# Side-chain swaps in a nanobody against a STAS/SEC14 domain-containing protein

The nanobody covers a mostly helical surface on a STAS/SEC14 domain-containing protein from Alphaproteobacteria. Two helical stretches contribute aliphatic and aromatic side chains, with acidic residues and an arginine among them, and nearby loops add further negative charge.

Target sequence: MMPLKFTIDHEKRFVHATAEDRVVLKDVEDYFDALMVQDAMPYPKLIDATYARFEASDDDIMALGARVSAYAAVDPRGPICLVAVTNHAIDTLRRFANLGGASRAAKIVNTVEEGRRWLAEQMK

Starting nanobody: EVQLVESGGGVVQPGGSLRLSCAASGFTISLYIMSWVRQAPGKGPEWVSRIYPFTGSKYYADSVKGRFTISRDNSKNTLYLQMNSLRPEDTALYYCARWRRGRLLLGSSSQGTLVTVSS

All structures and binding effects described here are computed, and none has been measured. Residues are numbered sequentially along each chain, without an antibody numbering scheme.

In the starting model, binder residues 31 to 33 lie against target Val37, Arg67, Ala70 and Tyr71. Binder residues 52 to 55 gather around target Asp33, while 100 to 102 reach target Asp39 and Asp75. Each trial is compared with the incumbent, the best design so far.

## Trial 1: valine in place of Tyr32

Valine in place of binder Tyr32 is predicted to be neutral, and the incumbent stays. The tyrosine rests against target Tyr71, whereas valine only grazes target Met36. This suggests that the aromatic contact contributes little here.

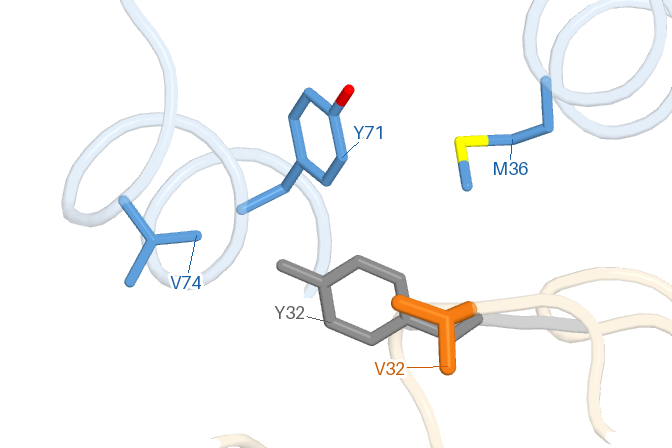
Valine (orange) replaces binder Tyr32 (gray), with target Met36, Tyr71 and Val74 in blue. Each close-up shows one of several predicted models, with close polar atoms joined by dashes; a bond that most other predictions lack is treated as absent in the text.

## Trial 2: tyrosine in place of Phe54

With tyrosine in place of binder Phe54, predicted binding is greatly reduced. The phenylalanine sits among target Phe32, Met36, Leu64 and Val68, also touching Glu29, Asp33 and Arg67, and its backbone hydrogen-bonds to Asp33. The variant cannot be placed reliably. A likely reason is that this largely nonpolar pocket lacks room or a partner for the added hydroxyl.

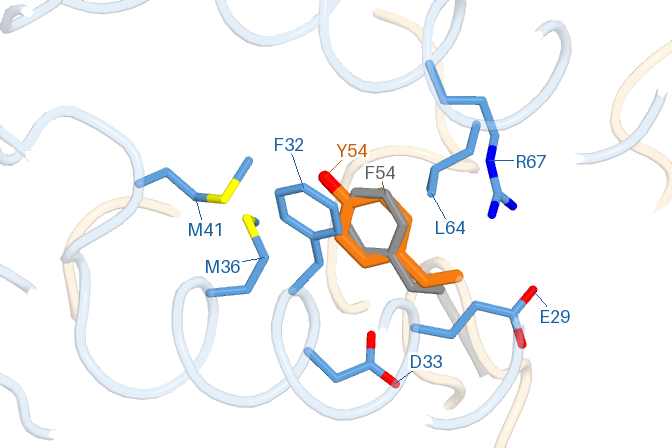
Tyrosine in place of Phe54, overlaid on the earlier pose with target Phe32, Met36 and Leu64.

## Trial 3: histidine in place of Phe54

Histidine in place of binder Phe54 comes out far behind in the prediction, with no dependable binding geometry. Its ring is flat but smaller and more polar, so aromatic character alone seems insufficient for the pocket.

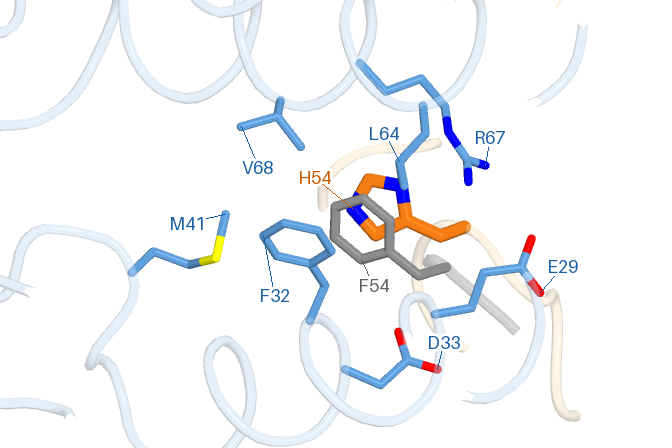
Histidine in place of Phe54, overlaid on the earlier pose with target Phe32, Leu64 and Val68.

## Trial 4: aspartate in place of Ser30 and Thr55, isoleucine in place of Tyr32, valine in place of Ile33

A nanobody with these four swaps is expected to be a much weaker binder, and its placement is uncertain. In the incumbent, Ser30 skims target Arg67, Tyr32 meets Tyr71, Ile33 meets Val37, and Thr55 hydrogen-bonds to Asp33. Aspartate at 55 would bring negative charge beside target Glu29, Asp30 and Asp33. Repulsion is plausible, although no single swap can be blamed.

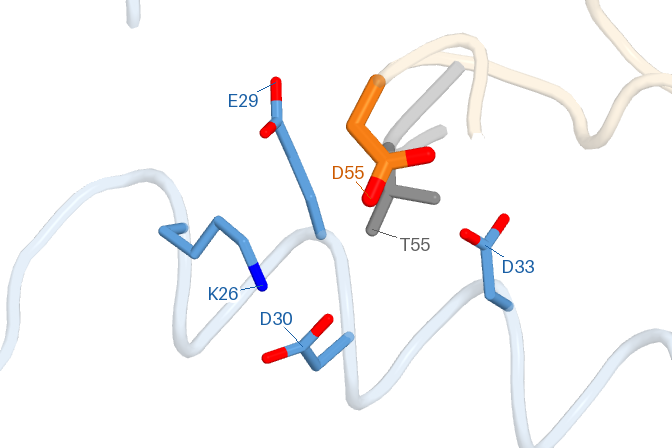
Aspartate in place of Thr55, overlaid on the earlier pose near target Glu29, Asp30 and Asp33.

## Trial 5: serine in place of Thr55

Serine in place of binder Thr55 is predicted to be beneficial, and this variant becomes the incumbent. Serine keeps the side-chain and backbone hydrogen bonds to target Asp33 and the contact with Glu29, but no longer packs against Asp30 or Asp33. Removing the methyl group may let the hydroxyl fit this acidic patch more easily. The gain comes even though binder Phe54 loses target Leu64 and binder Gly102 loses its backbone hydrogen bond to Asp39.

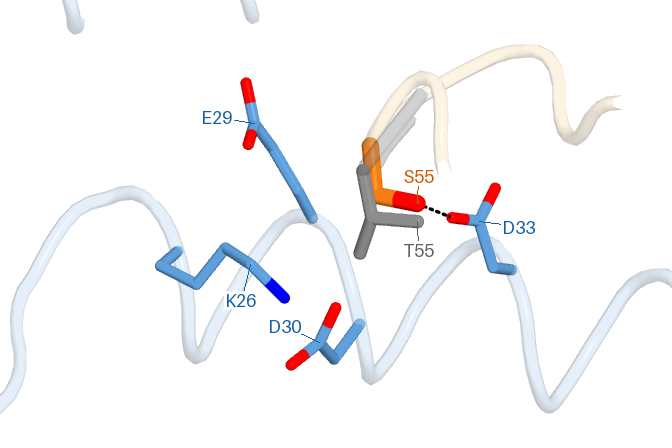
Serine in place of Thr55, beside target Lys26, Glu29, Asp30 and Asp33.

## Trial 6: valine in place of Phe54

Predicted binding is sharply reduced by valine in place of binder Phe54, and no trustworthy complex emerges. Valine is hydrophobic, but probably too short to reach target Phe32, Met36, Met41 and Val68 as the incumbent's ring does.

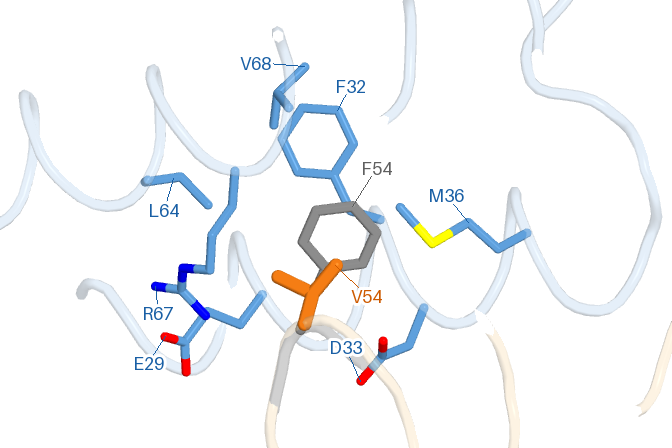
Valine in place of Phe54, among target Phe32, Met36, Leu64 and Val68.

## Trial 7: arginine in place of Gly56

Arginine in place of binder Gly56 leaves predicted binding essentially unchanged and is not kept. Glycine hardly reaches target Asp33. The arginine brings its positive charge near target Arg67, while binder Arg101 gains contact with Asp39. These effects may offset each other, or both may be small.

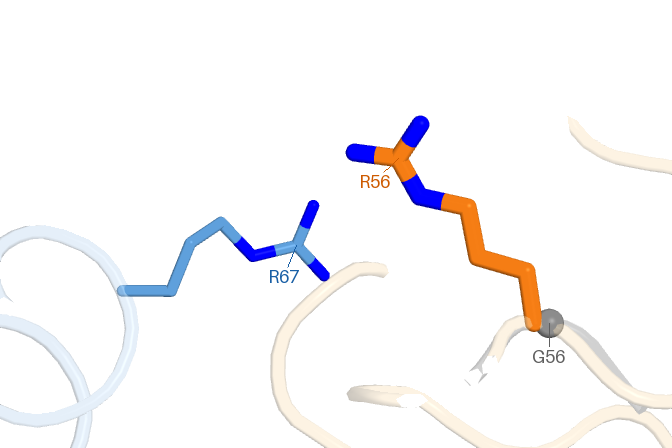
Arginine in place of Gly56, with target Arg67.

## Trial 8: phenylalanine in place of Tyr52

Phenylalanine in place of binder Tyr52 comes out about level in the prediction, so tyrosine stays. Either ring lies against target Asp33 and Val37, which suggests that the hydroxyl is dispensable. Binder Phe54 loses contact with target Val68 at no evident cost.

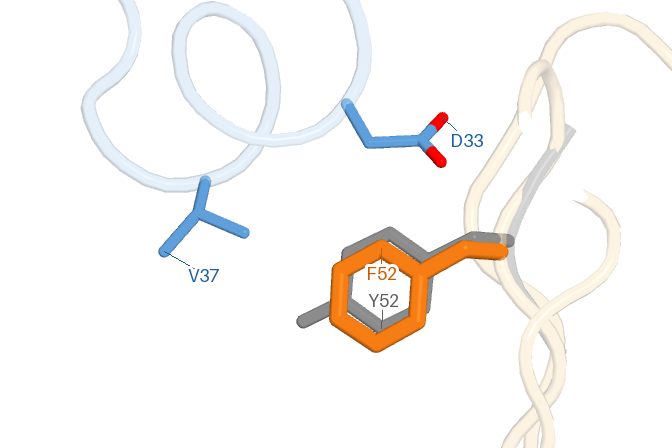
Phenylalanine in place of Tyr52, beside target Asp33 and Val37.

## Trial 9: tryptophan in place of Ser57

Tryptophan in place of binder Ser57 is predicted to be strongly deleterious. The serine only brushes target Lys26, and the variant has no well-defined position on the target. The bulky indole might disturb the loop carrying binder Phe54 and Ser55, but the contacts do not establish a cause.

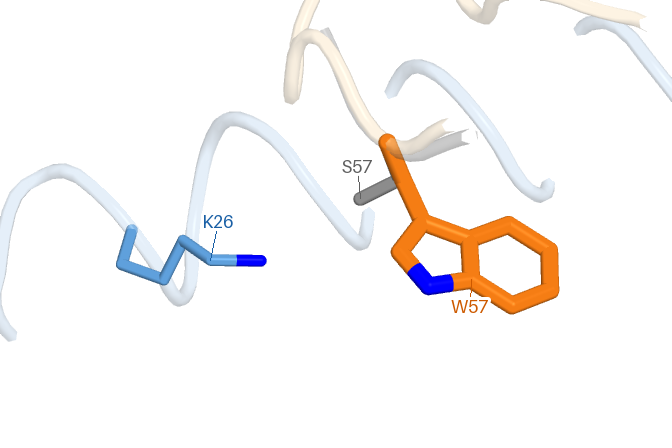
Tryptophan in place of Ser57, with target Lys26.

## Trial 10: phenylalanine in place of Ser55

With phenylalanine in place of its Ser55, the nanobody is expected to be a far weaker binder, and its modelled position is unreliable. The swap removes the hydroxyl that bonds to target Asp33 and puts a large nonpolar ring beside carboxylates. Both lost bonding and crowding could contribute.

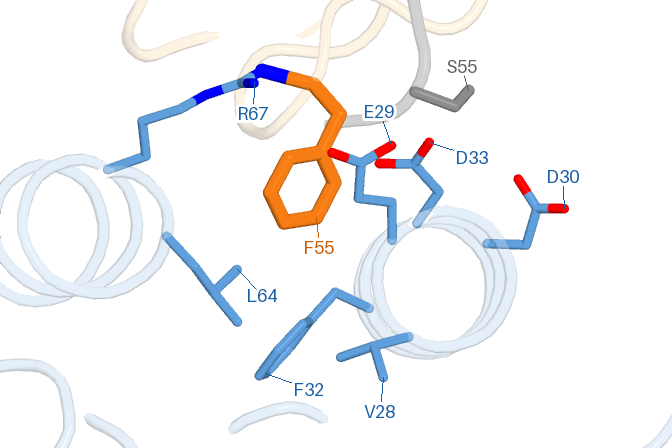
Phenylalanine in place of Ser55, near target Glu29, Asp30, Phe32 and Asp33.

## Trial 11: leucine in place of Ile33

Leucine in place of binder Ile33 comes out ahead in the prediction and joins Ser55 in the incumbent. Both isomers touch target Val37, so the contact changes lie elsewhere. Binder Tyr32 and Phe54 regain target Tyr71 and Leu64 respectively, and binder Trp99 forms a hydrogen bond to the Val37 backbone, although Phe54 loses Met36. Moving the side-chain branch outward may help neighbouring residues settle against the helices.

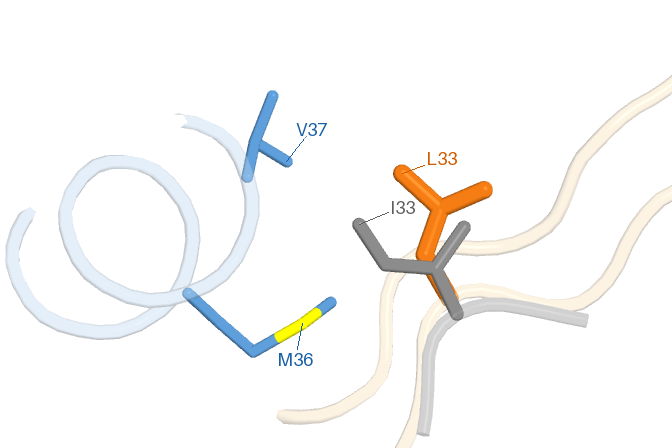
Leucine in place of Ile33, beside target Met36 and Val37.

## Trial 12: tyrosine in place of Ser30, threonine in place of Lys58, glycine in place of Leu104, valine in place of Leu105

Predicted binding is greatly improved by these four binder swaps, and all are carried forward. Ser30 makes a backbone hydrogen bond to target Arg67, whereas the new tyrosine leans on target Tyr71. Binder positions 58, 104 and 105 have no persistent target contact before or after.

The nanobody also shifts. Its Leu31 trades target Ala70 for Met36 and Val74, its Pro53 gains Val37 and loses a backbone hydrogen bond to Arg67, and its Tyr32 leaves Tyr71. Better nonpolar packing could explain the gain. Tyr30 cannot take sole credit, since the other swaps may act through loop shape.

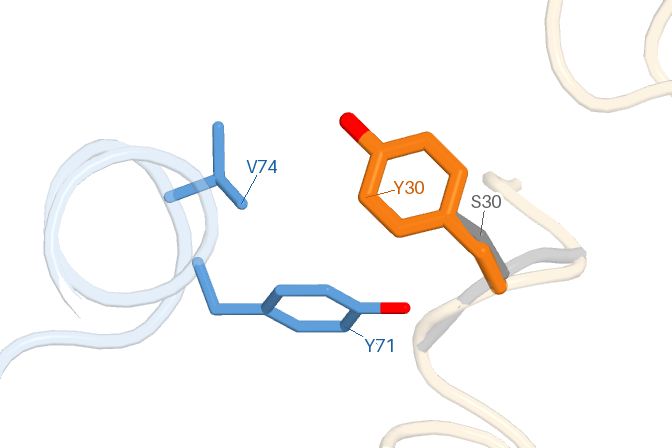
Tyrosine in place of Ser30 near target Tyr71 and Val74, with the old binder overlaid on the new pose.

## Trial 13: glutamine in place of Tyr30, arginine in place of Leu33, glycine in place of Ser55, histidine in place of Arg100

This set of binder swaps comes out far behind in the prediction. Gln30 loses the contact with target Tyr71, and Arg33 scarcely reaches Met36 and Asp39. Gly55 makes backbone hydrogen bonds to target Lys26, Glu29 and Asp33 but lacks serine's hydroxyl. His100 touches target Val74, giving up arginine's salt bridges to Asp39 and Asp75 and its hydrogen bond to the Met36 backbone.

The pose moves, and binder Leu31 leaves target Met36, Tyr71 and Val74 for Arg67. Any of these losses could matter.

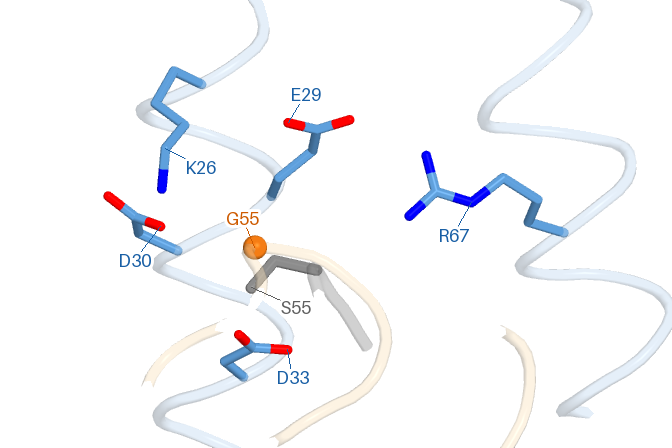
Glycine in place of Ser55, near target Lys26, Glu29 and Asp33.

## Trial 14: valine in place of Tyr30 and Trp99, lysine in place of Pro53, tryptophan in place of Phe54

Together, these binder swaps are predicted to be severely deleterious, and they yield no credible pose. In the incumbent, Tyr30 meets target Tyr71, Trp99 meets Val37, and Pro53 rests on Met36 and Val37 with a backbone hydrogen bond to Tyr71. Lysine brings charge to that nonpolar patch and tryptophan may overfill the pocket, but their effects cannot be separated from those of the valines.

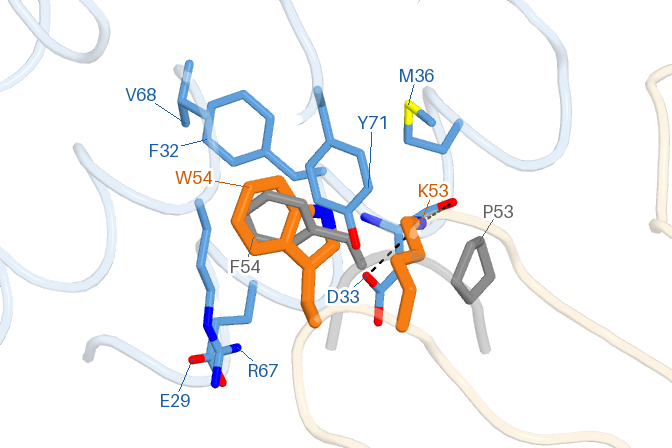
Tryptophan in place of Phe54 and lysine in place of Pro53, with target Phe32, Met36, Val68 and Tyr71.

## Trial 15: glycine in place of Tyr30, asparagine in place of Pro53, arginine in place of Phe54, glutamate in place of Arg100

The variant with these four swaps is expected to be a much weaker binder, and its position is unresolved. It loses the rings that meet target Tyr71, Met36 and the pocket. Glutamate at binder position 100 would also face target Asp39 and Asp75 with like charge. Each change is a plausible contributor.

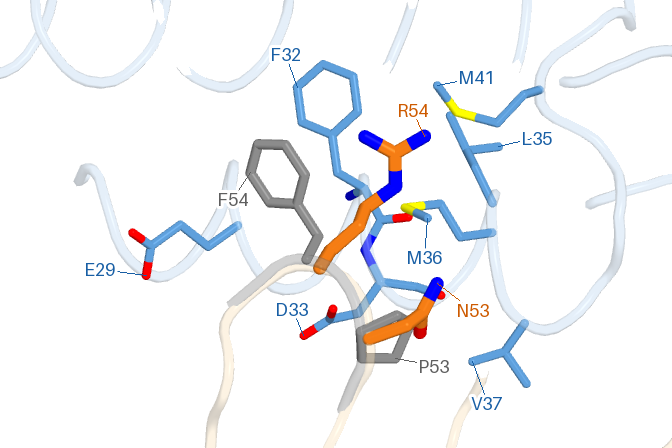
Arginine in place of Phe54 and asparagine in place of Pro53, overlaid on the earlier pose with target Phe32, Asp33, Met36 and Val37.

## Trial 16: phenylalanine in place of Tyr30

With phenylalanine in place of binder Tyr30, predicted binding is greatly reduced. The ring still lies against target Tyr71 and also reaches Val74, so the contacts do not explain the loss. The hydroxyl appears to matter, although it has no modelled hydrogen bond to the target.

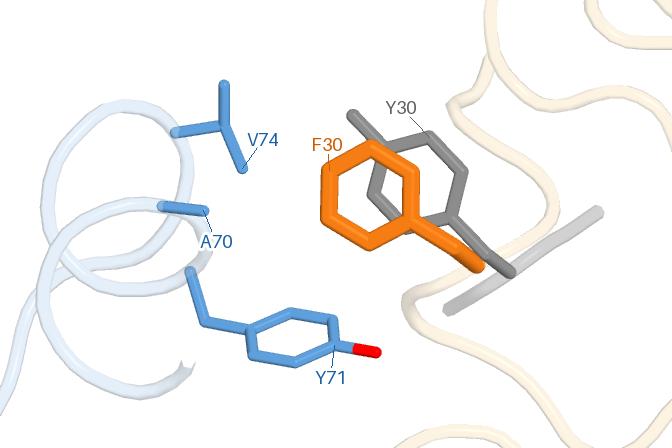
Phenylalanine in place of Tyr30, beside target Ala70, Tyr71 and Val74.

## The resulting design and the target's preferences

The best design is the incumbent from trial 12, carrying Tyr30, Leu33, Ser55, Thr58, Gly104 and Val105. It comes out far ahead of the start in the prediction, and its interface is modelled with confidence.

Final nanobody: EVQLVESGGGVVQPGGSLRLSCAASGFTIYLYLMSWVRQAPGKGPEWVSRIYPFSGSTYYADSVKGRFTISRDNSKNTLYLQMNSLRPEDTALYYCARWRRGRGVLGSSSQGTLVTVSS

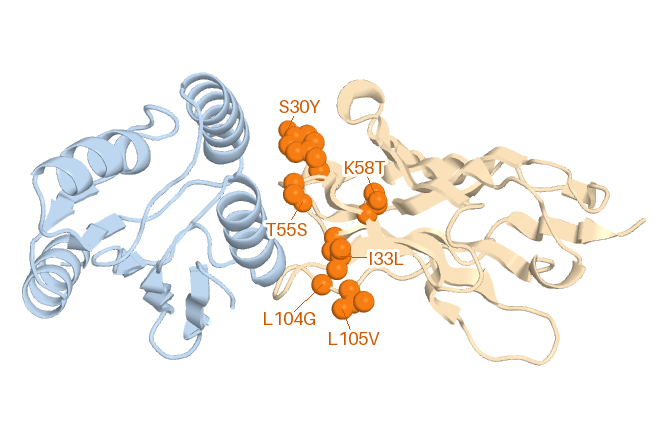
The whole final complex, with the target pale blue, the binder pale orange and side chains that differ from the start as orange spheres.

The predictions favor phenylalanine at binder position 54, in the pocket lined by target Phe32, Met36, Leu64 and Val68. Beside it, they favor serine at 55, offering a small hydroxyl-bearing side chain to target Asp33. Tyrosine is preferred at 30, against target Tyr71, and leucine over isoleucine at 33. Position 52 accepts either tyrosine or phenylalanine.

Binder Leu31, Pro53 and Trp99 cover the nonpolar surface of target Met36, Val37, Tyr71 and Val74. Binder Arg100 pairs with target Asp39 and Asp75, Arg103 pairs with Asp39, and Arg101 hydrogen-bonds to His10 and the Val37 backbone. None of these is swapped alone, so the case for them rests mainly on modelled contacts.

The predictions disfavor smaller or more polar side chains at 54, bulky rings at 55 or 57, and removing the hydroxyl of Tyr30. Combined swaps also suggest, less firmly, avoiding negative charge at 55 and 100, where the target is already acidic.